Client: A binder must offset the cost of stripping water from a site that mixes charged, polar and greasy groups. How does that play out on the DUF3320 domain-containing protein from Rhizobium?

The target is: MFATAPELLSADDSAAVQQTAVDVSIVATDRDEIPFVQEINTPMSMPVSANDAEAHAKFRRADLSIFKAEPDAFFDFSYRSVVEEMLAAVVGAEAPVRDDVLAQRIARAHGWLRTGNRIREKIERHLGAFDVTEDSAGRFIWLKGSVTTVVDYRPAETESDRRPVTDISLPELIGFVRQYPLALDEPDPALVFARLLGLERLAASSRARLNEAIAAAKGFLEKEGHIHANPGN

The starting minibinder is: SNRSVPIIVRLRDRNGTDYTIFINIFLDDDGKITGANLLIFIKPYSKDSRVSYTKDYDKDDNTLTVTLTFKDGRTIEIIIRIRRQ

The predicted pose of the binder on its target:
Amino acid sequence: MFATAPELLSADDSAAVQQTAVDVSIVATDRDEIPFVQEINTPMSMPVSANDAEAHAKFRRADLSIFKAEPDAFFDFSYRSVVEEMLAAVVGAEAPVRDDVLAQRIARAHGWLRTGNRIREKIERHLGAFDVTEDSAGRFIWLKGSVTTVVDYRPAETESDRRPVTDISLPELIGFVRQYPLALDEPDPALVFARLLGLERLAASSRARLNEAIAAAKGFLEKEGHIHANPGN
Amino acid sequence: SNRSVPIIVRLRDRNGTDYTIFINIFLDDDGKITGANLLIFIKPYSKDSRVSYTKDYDKDDNTLTVTLTFKDGRTIEIIIRIRRQ
């Protein structure tokens, strides 16, 4: 008779999960403006896009040629609706999209090669229609209600749609790393991911960004059991 | 390999702006902080709700201090200490 070995090796190893305590405090330097702390959590898991196996959406720049761009009218109050519709089109097609990229799309649609402060300030006044995040590469604009911590990666549809690493939001870079967990076993994972993004050279800023995403993704993948802590380092 | 500790901090300022700060702290096998990244969700957004941040690590206390700087120059420090039990 097959006897299940007596499990003298108990599940006591699972108790090691409680070896970490986290203390959080908040200090304001201006006593008259102390924000109300609503909640501090250590969630057990982060949301994941589990829509595996489908053909993933590709990244394509918004097509603003359908709008009648009027550069001389750009700052007129009567032109507000055109700016709002262009912004909605860019965010709808590209979100999460870096604010500099959003401004560049609008400027190029008006025939401008540079995005001056006046243009940026006009666009800034319309961003209340969207949700906004900040990460180490900057500010990213989202459709309302769409912010999440992991986003499915969108490979460029054409060569001209390729995005620099610093223009891809941290949530989307985390999604990218999670699609290729075996790349984490390579001697230089950031270079492997750079090649998968289509970069021929890996600038220091792009390497730093990829390493940030790799670090964030590793903890999540280990909790899911999708990667092995391979000591082949 | 690094382990991560996710922390969510929610703040609300006088103007009613909510800031949700997702902090992912990375630890080595000894439980020492090796890094962190942040994602700050701002709702509703306005030009006055812009925020930047810095990170400072205190190796002796195993503490991460995140300093948020708001457009008007005010700062808030989020101090996160990791202890082994």
């Amino acid at each position: 008779m097959f006897a299940t070995a007596p499990e003298l090796l108990s599940a006591d190893d699972s108790a090691a999960v409680q070896q970490t305590a986290v203390d959080v405090s908040i200090v304001a330097t201006d006593r008259d403006e102390i924000p109300f702390v609503q909640e501090i959590n250590t969630p057990m898991s982060m949301p994941v896009s589990a829509n595996d196996a489908e053909a993933h959406a590709k990244f394509r720049r918004a097509d603003l040629s359908i709008f009648k761009a009027e550069p001389d009218a750009f700052f007129d109050f009567s032109y507000r609706s055109v700016v709002e519709e262009m912004l909605a089109a860019v965010v709808g097609a590209e979100a999460p999209v870096r604010d500099d990229v959003l401004a560049q799309r609008i400027a190029r649609a008006h025939g401008w090669l540079r995005t001056g402060n006046r243009i940026r300030e006009k666009i800034e006044r319309h961003l209340g229609a969207f949700d906004v995040t900040e990460d180490s590469a900057g500010r990213f604009i989202w459709l309302k209600g769409s912010v999440t911590t992991v986003v499915d990666y969108r490979p460029a549809e054409t060569e001209s749609d390729r995005r620099p690493v610093t223009d891809i939001s941290l949530p989307e870079l985390i999604g990218f790393v999670r699609q290729y967990p075996l790349a984490l076993d390579e001697p230089d994972p950031a270079l492997v991911f750079a090649r998968l993004l289509g970069l021929e050279r890996l600038a220091a800023s792009s390497r730093a960004r990829l390493n940030e995403a790799i670090a964030a993704a590793k903890g999540f993948l280990e909790k899911e059991g999708h990667i092995h802590a391979n000591p082949g380092n | 390999s690094n382990r991560s500790v996710p922390i969510i901090v929610r703040l609300r300022d006088r103007n009613g702006t909510d800031y949700t700060i997702f902090i992912n702290i990375f630890l080595d096998d000894d439980g020492k902080i090796t890094g962190a990244n942040l994602l700050i969700f701002i709702k509703p957004y306005s030009k006055d709700s812009r925020v930047s941040y810095t990170k400072d690590y205190d190796k002796d206390d195993n503490t991460l201090t995140v300093t948020l700087t708001f457009k008007d120059g005010r700062t808030i420090e989020i101090i996160i200490r990791i202890r082994r039990q």

Consultant: Every structure and binding outcome here is a prediction, with no measured affinity behind it. Each mutant is built on, and compared with, the best design so far. Swapped residues are always the binder's.

Client: Take Asn2 to Arg, Arg50 to Tyr and Val51 to Asp. Asn2 and Val51 graze target Glu222 and Glu134, respectively, while loop residue Arg50 sits near the target's like-charged Arg139. Is binding enhanced?

Consultant: No, predicted binding is diminished, and no reliable pose emerges. Asp51 may repel target Glu134, outweighing any relief from removing Arg50.

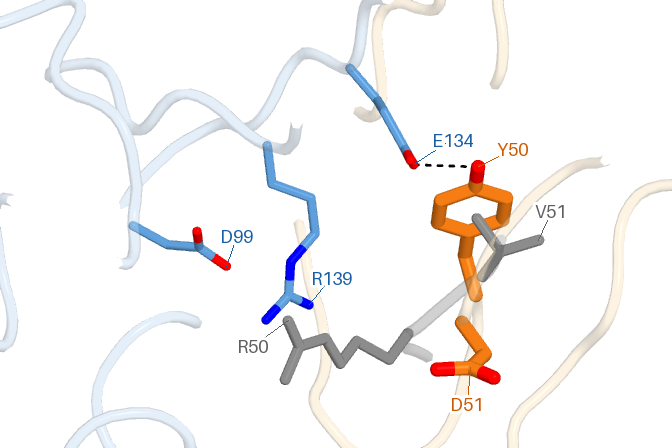
Arg50 to Tyr and Val51 to Asp near target Glu134 and Arg139, with old side chains gray, new ones orange and target residues blue. Each close-up shows one of several predicted models, with close polar atoms joined by dashes; a bond that most other predictions lack is treated as absent in the text.

Client: Ile7 rests on target Val22. In strand 3, Asn37 touches target Leu170 and hydrogen-bonds to the Glu212 backbone. Ser52 has no lasting contact. Ile7 to Val, Asn37 to Ile and Ser52 to Thr would impair recognition. True?

Consultant: Not true; predicted recognition improves greatly, and all three swaps carry forward. Ile37 lies against target Glu212, Ala215 and Ala216, while Val7 and Thr52 make little or no contact. A nonpolar side chain plausibly suits those helical alanines, though no swap is isolated.

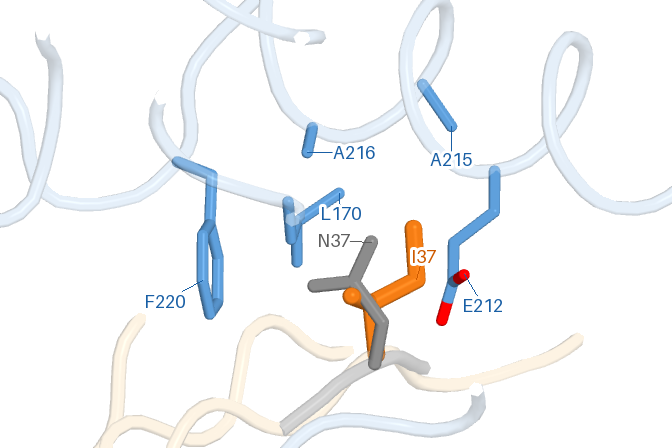
Asn37 to Ile near target Leu170, Glu212, Ala215 and Ala216.

Client: Is Asp13 to Lys, Leu39 to Asn and Tyr53 to Glu an improvement? Leu39 nestles against target Pro171 and Phe220; Asp13 brushes target Glu33, and Tyr53 skims target Asp135 and Ser136.

Consultant: No, it's a large predicted step backward, without a dependable pose. Polar Asn39 probably suits that greasy patch poorly, and Glu53 may repel target Asp135.

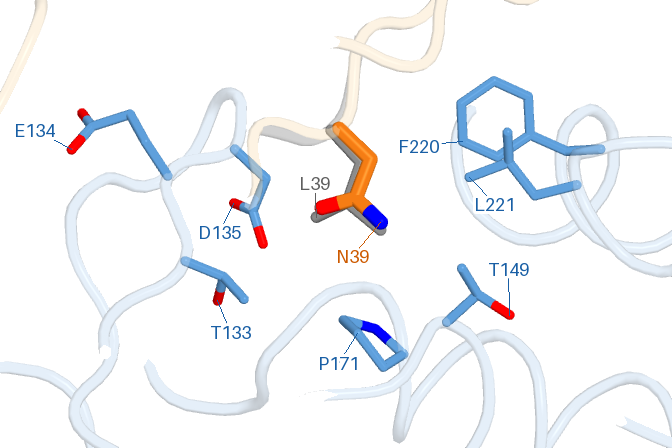
Leu39 to Asn, overlaid on the earlier pose, near target Pro171 and Phe220.

Client: Does Phe41 to Gln, Lys47 to Asn and Glu77 to Asn enhance binding? Phe41 covers target Thr133, Val147, Thr148 and Thr149. Lys47 grazes target Glu124, and Glu77 pairs backbones with target Val27.

Consultant: No, computed binding is diminished. Both asparagines preserve the old contacts, but Gln41 retains only target Val147, so losing the broad ring is the likely cost.

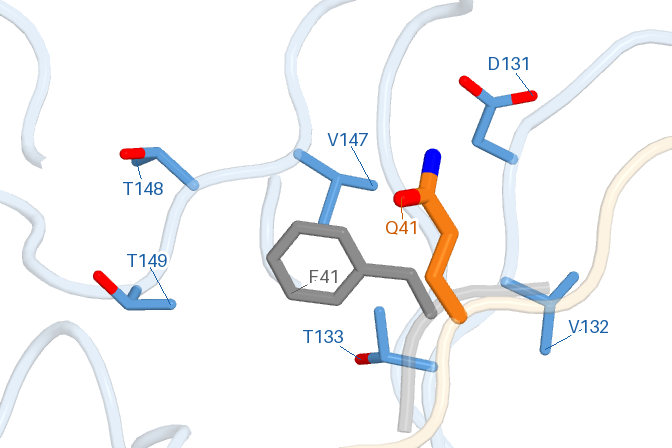
Phe41 to Gln near target Thr133, Val147, Thr148 and Thr149.

Client: Leu38 lightly touches the target around Glu134 and Leu170, Lys43 meets target Asp131 and Val147, and Arg83 pairs with target Ala21 and salt-bridges Asp23. Leu38 to Ile, Lys43 to Arg and Arg83 to Tyr would impair recognition. True?

Consultant: Not true; modelled recognition improves, making this the best design so far. Ile38 stays peripheral, Arg43 keeps target Asp131, and Tyr83 keeps target Ala21 without the salt bridge. Binder Tyr53 and Arg74 gain hydrogen bonds to the target backbone, which may help, but the responsible swap is unclear.

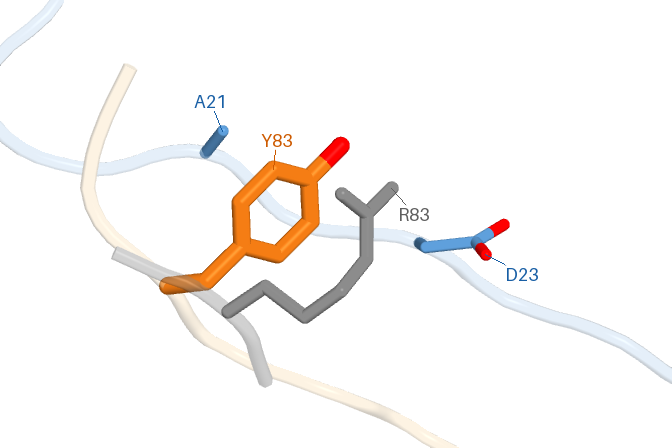
Arg83 to Tyr near target Ala21 and Asp23.

Client: Is Ile8 to Thr, Phe41 to Ile and Ile79 to Lys an improvement? In strand 1, Ile8 pairs with target Asn41 and contacts Pro43, Met46 and Pro47. Phe41 covers its threonine-rich patch, and Ile79 pairs with target Ser25.

Consultant: No, it's predicted to be a major step backward. Lys79 keeps its pairing, but Thr8 loses its former partners and Ile41 loses target Thr148 and Thr149. Reduced nonpolar burial probably contributes.

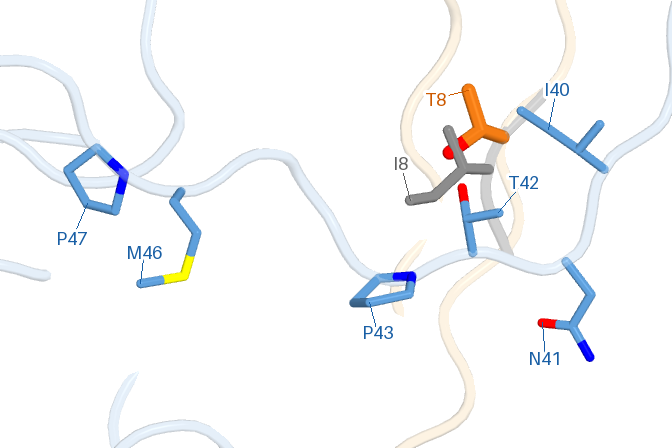
Ile8 to Thr near target Asn41, Pro43, Met46 and Pro47.

Client: Suppose Phe41 to Ile and Ile79 to Lys come instead with Tyr53 to Phe, removing a hydroxyl bonded to the backbone of target Ser136. Is binding enhanced?

Consultant: No, expected binding is sharply diminished. Phe53 rests on target Asp135 and Ser136, and Ile41 reaches only target Val147. The two shared swaps look suspect, although their effects can't be separated.

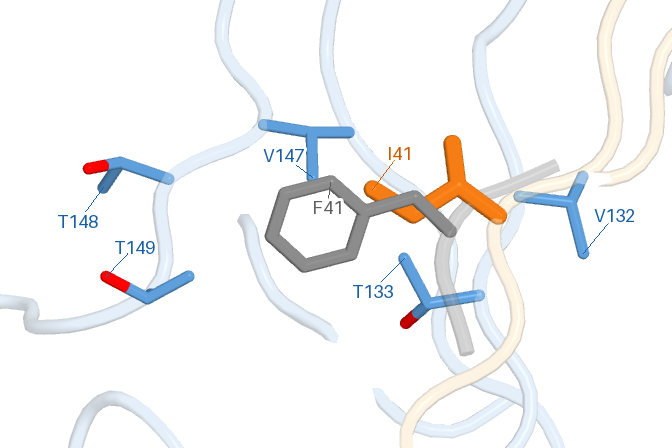
Phe41 to Ile near target Thr133, Val147 and Thr149.

Client: Ile37 contacts target Glu212 and Ala216, Ile42 pairs with and leans on target Val132, and Ile76 touches target Ile34. Ile37 to Glu, Ile42 to Lys and Ile76 to Met would impair recognition. True?

Consultant: True, predicted recognition is severely impaired, with no trustworthy pose. Burying new charges is probably costly, particularly with Glu37 beside target Glu212.

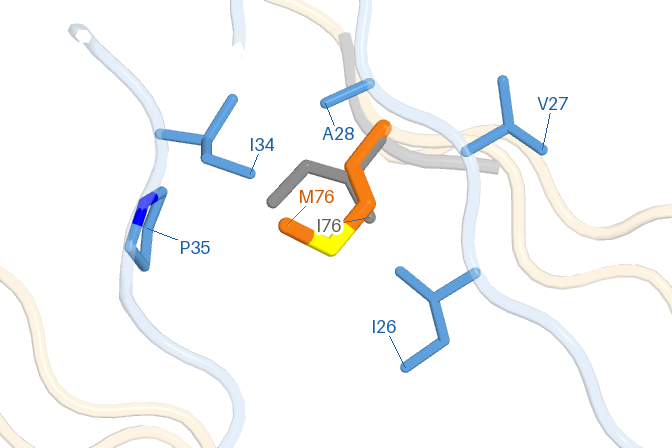
Ile76 to Met, overlaid on the earlier pose, near target Ile26, Ala28 and Ile34.

Client: Is Ile38 to Asn, Tyr45 to Thr and Arg74 to Leu an improvement? Ile38 makes only glancing contacts. Loop residue Tyr45 hydrogen-bonds to target Glu124 and Arg139 and covers Leu127 and Val132. Arg74 bonds to the backbone of target Glu33.

Consultant: No, it's a big computed step backward, and the binder's placement is uncertain. Threonine seems too short to replace tyrosine's ring and hydroxyl, though the other swaps may also hurt.

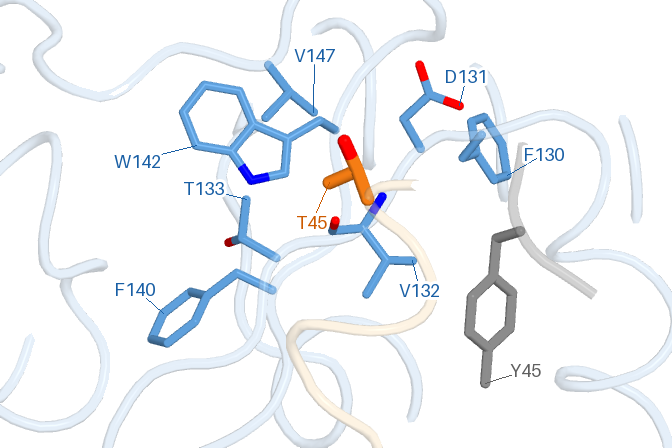
Tyr45 to Thr, overlaid on the earlier pose, near target Phe130, Asp131 and Val132.

Client: Does Pro6 to Ile, Thr75 to Asn and Arg81 to Asn enhance binding? Pro6 sits against target Pro43, Ser45 and Met46; Thr75 and Arg81 pair with target Thr29 and Asp23.

Consultant: No, predicted binding is greatly diminished. Both asparagines stay paired, but Ile6 moves to target Phe220, and binder Ile8 loses its bond to target Asn41. Proline may help position strand 1.

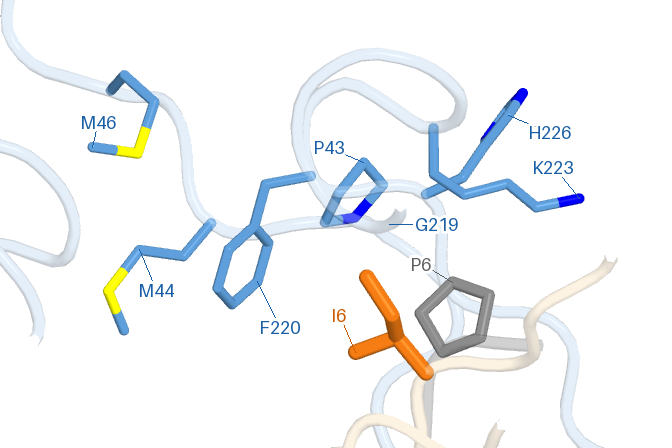
Pro6 to Ile near target Pro43, Met46 and Phe220.

Client: Phe26 touches target Ala215, Ile37 sits on the same helix, and Ile76 meets target Ile34. Phe26 to Leu, Ile37 to Met and Ile76 to Arg would impair recognition. True?

Consultant: True, modelled recognition is impaired. Leu26 keeps target Ala215, Met37 reaches target Met46, Leu170 and Ala216, and Arg76 salt-bridges target Asp30 and Asp32. Contacts also shift along binder strand 1, so there is no clear explanation.

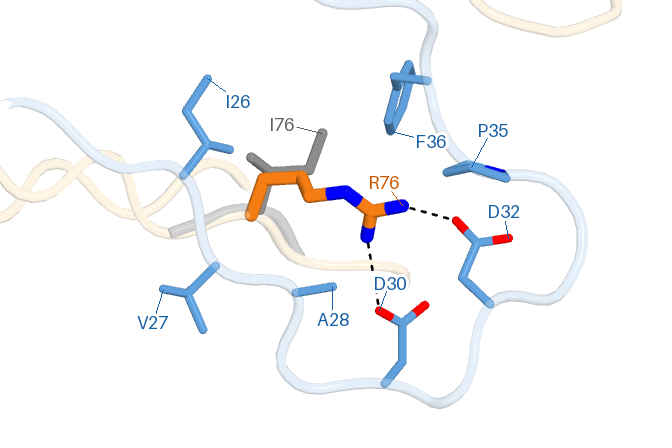
Ile76 to Arg near target Asp30, Asp32 and Phe36.

Client: Is Leu27 to Met, Arg74 to Leu and Glu77 to Ala an improvement? Leu27 grazes target Thr20, Arg74 bonds to target Glu33, and Glu77 pairs with target Val27.

Consultant: No, it's a large step backward in predicted binding. Met27 and Ala77 retain those contacts, while Leu74 trades the hydrogen bond for contact with target Arg31 and Pro35. That may matter, as may the packing lost by binder Pro6 and Ile8.

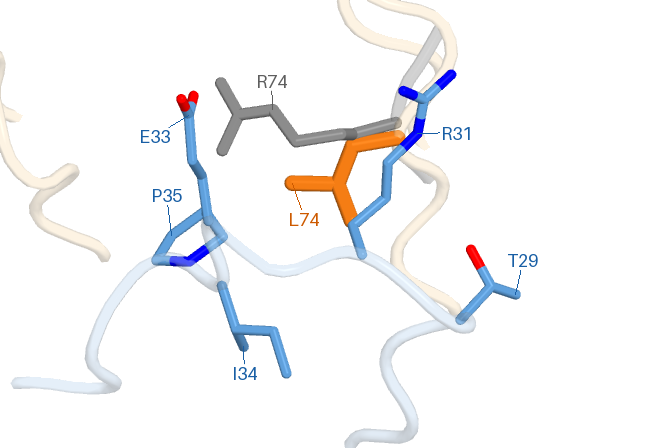
Arg74 to Leu near target Arg31, Glu33 and Pro35.

Client: Does Arg10 to Ala, Phe22 to Ile and Gln85 to Ser enhance binding? Arg10 pairs with target Gln38 and Glu39, salt-bridging the latter. Phe22 contacts target Met46, Pro47 and Thr149, and Gln85 touches target Ala21.

Consultant: No, computed binding is essentially unaltered, and the swaps aren't kept. Ala10 preserves the backbone pairing, Ile22 finds target Phe220 and Ile227, and Ser85 pairs with target Gln19. These contacts may offset the lost ones.

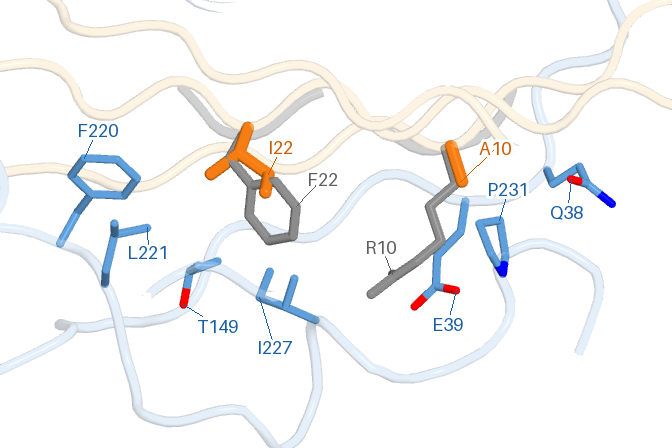
Arg10 to Ala and Phe22 to Ile near target Glu39, Thr149, Phe220 and Ile227.

Client: Val9 brushes target Ile26, Glu39 and Ile40, Arg10 holds target Gln38 and Glu39, and Tyr83 pairs with target Ala21. Val9 to Glu, Arg10 to Leu and Tyr83 to Phe would impair recognition. True?

Consultant: True, recognition is predicted to suffer badly, with no convincing pose. Adding an acid while removing a positive charge near target Glu39 could disrupt strand pairing.

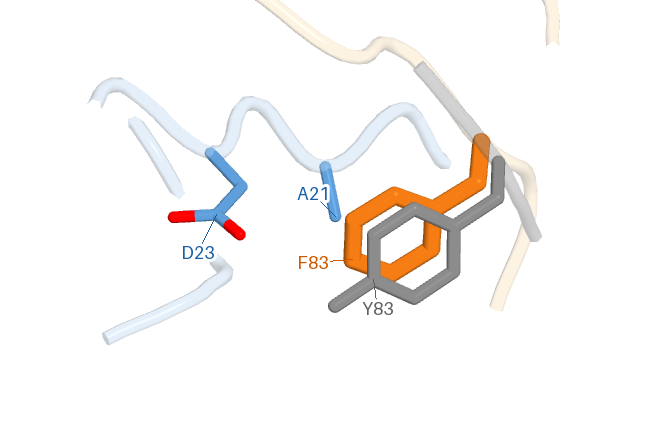
Tyr83 to Phe near target Ala21 and Asp23.

Client: Is Leu27 to Phe, Glu77 to His and Ile80 to Val an improvement? Leu27 skims target Thr20, Glu77 pairs with target Val27, and Ile80 rests on target Val24.

Consultant: No, it's a predicted step backward. All three positions keep their partners, yet binder Pro6 and Ile8 lose contacts. The local chemistry doesn't explain why.

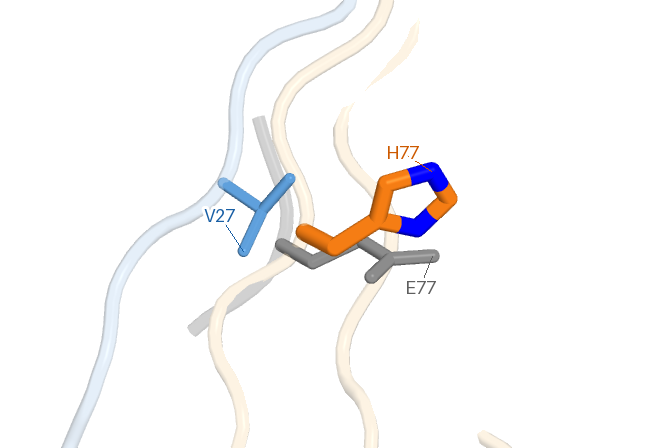
Glu77 to His beside target Val27.

Client: Which design comes out best overall?

Consultant: The one carrying Ile7 to Val, Asn37 to Ile, Leu38 to Ile, Lys43 to Arg, Ser52 to Thr and Arg83 to Tyr. Its interface is confidently modelled, and its predicted binding is far better than the starting design's.

Its sequence is: SNRSVPVIVRLRDRNGTDYTIFINIFLDDDGKITGAIILIFIRPYSKDSRVTYTKDYDKDDNTLTVTLTFKDGRTIEIIIRIYRQ

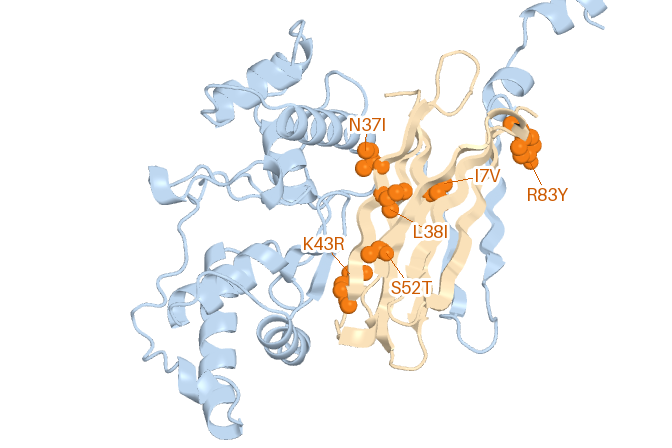
The final complex, with the target pale blue, the binder pale orange and side chains that differ from the start as orange spheres.

Client: So what does this target want from a binder?

Consultant: The predictions favor backbone pairing through binder strands 1, 3 and 6, reinforced by nonpolar side chains. That means Pro6 and Ile8 against the target's Pro43 to Pro47 loop, Ile37 on the target helix at Ala216, Leu39 by target Pro171, aromatic Phe41 over target Val147 and nearby threonines, and Ile42 on target Val132. They also favor keeping the long hydrogen-bonding side chains of binder Tyr45 and Arg74.

Because swaps come in groups, each preference is an inference. Still, the predictions argue against putting polar or charged residues at the nonpolar positions, shrinking binder Phe41, placing acids beside target acids, or assuming that extra salt bridges will strengthen binding.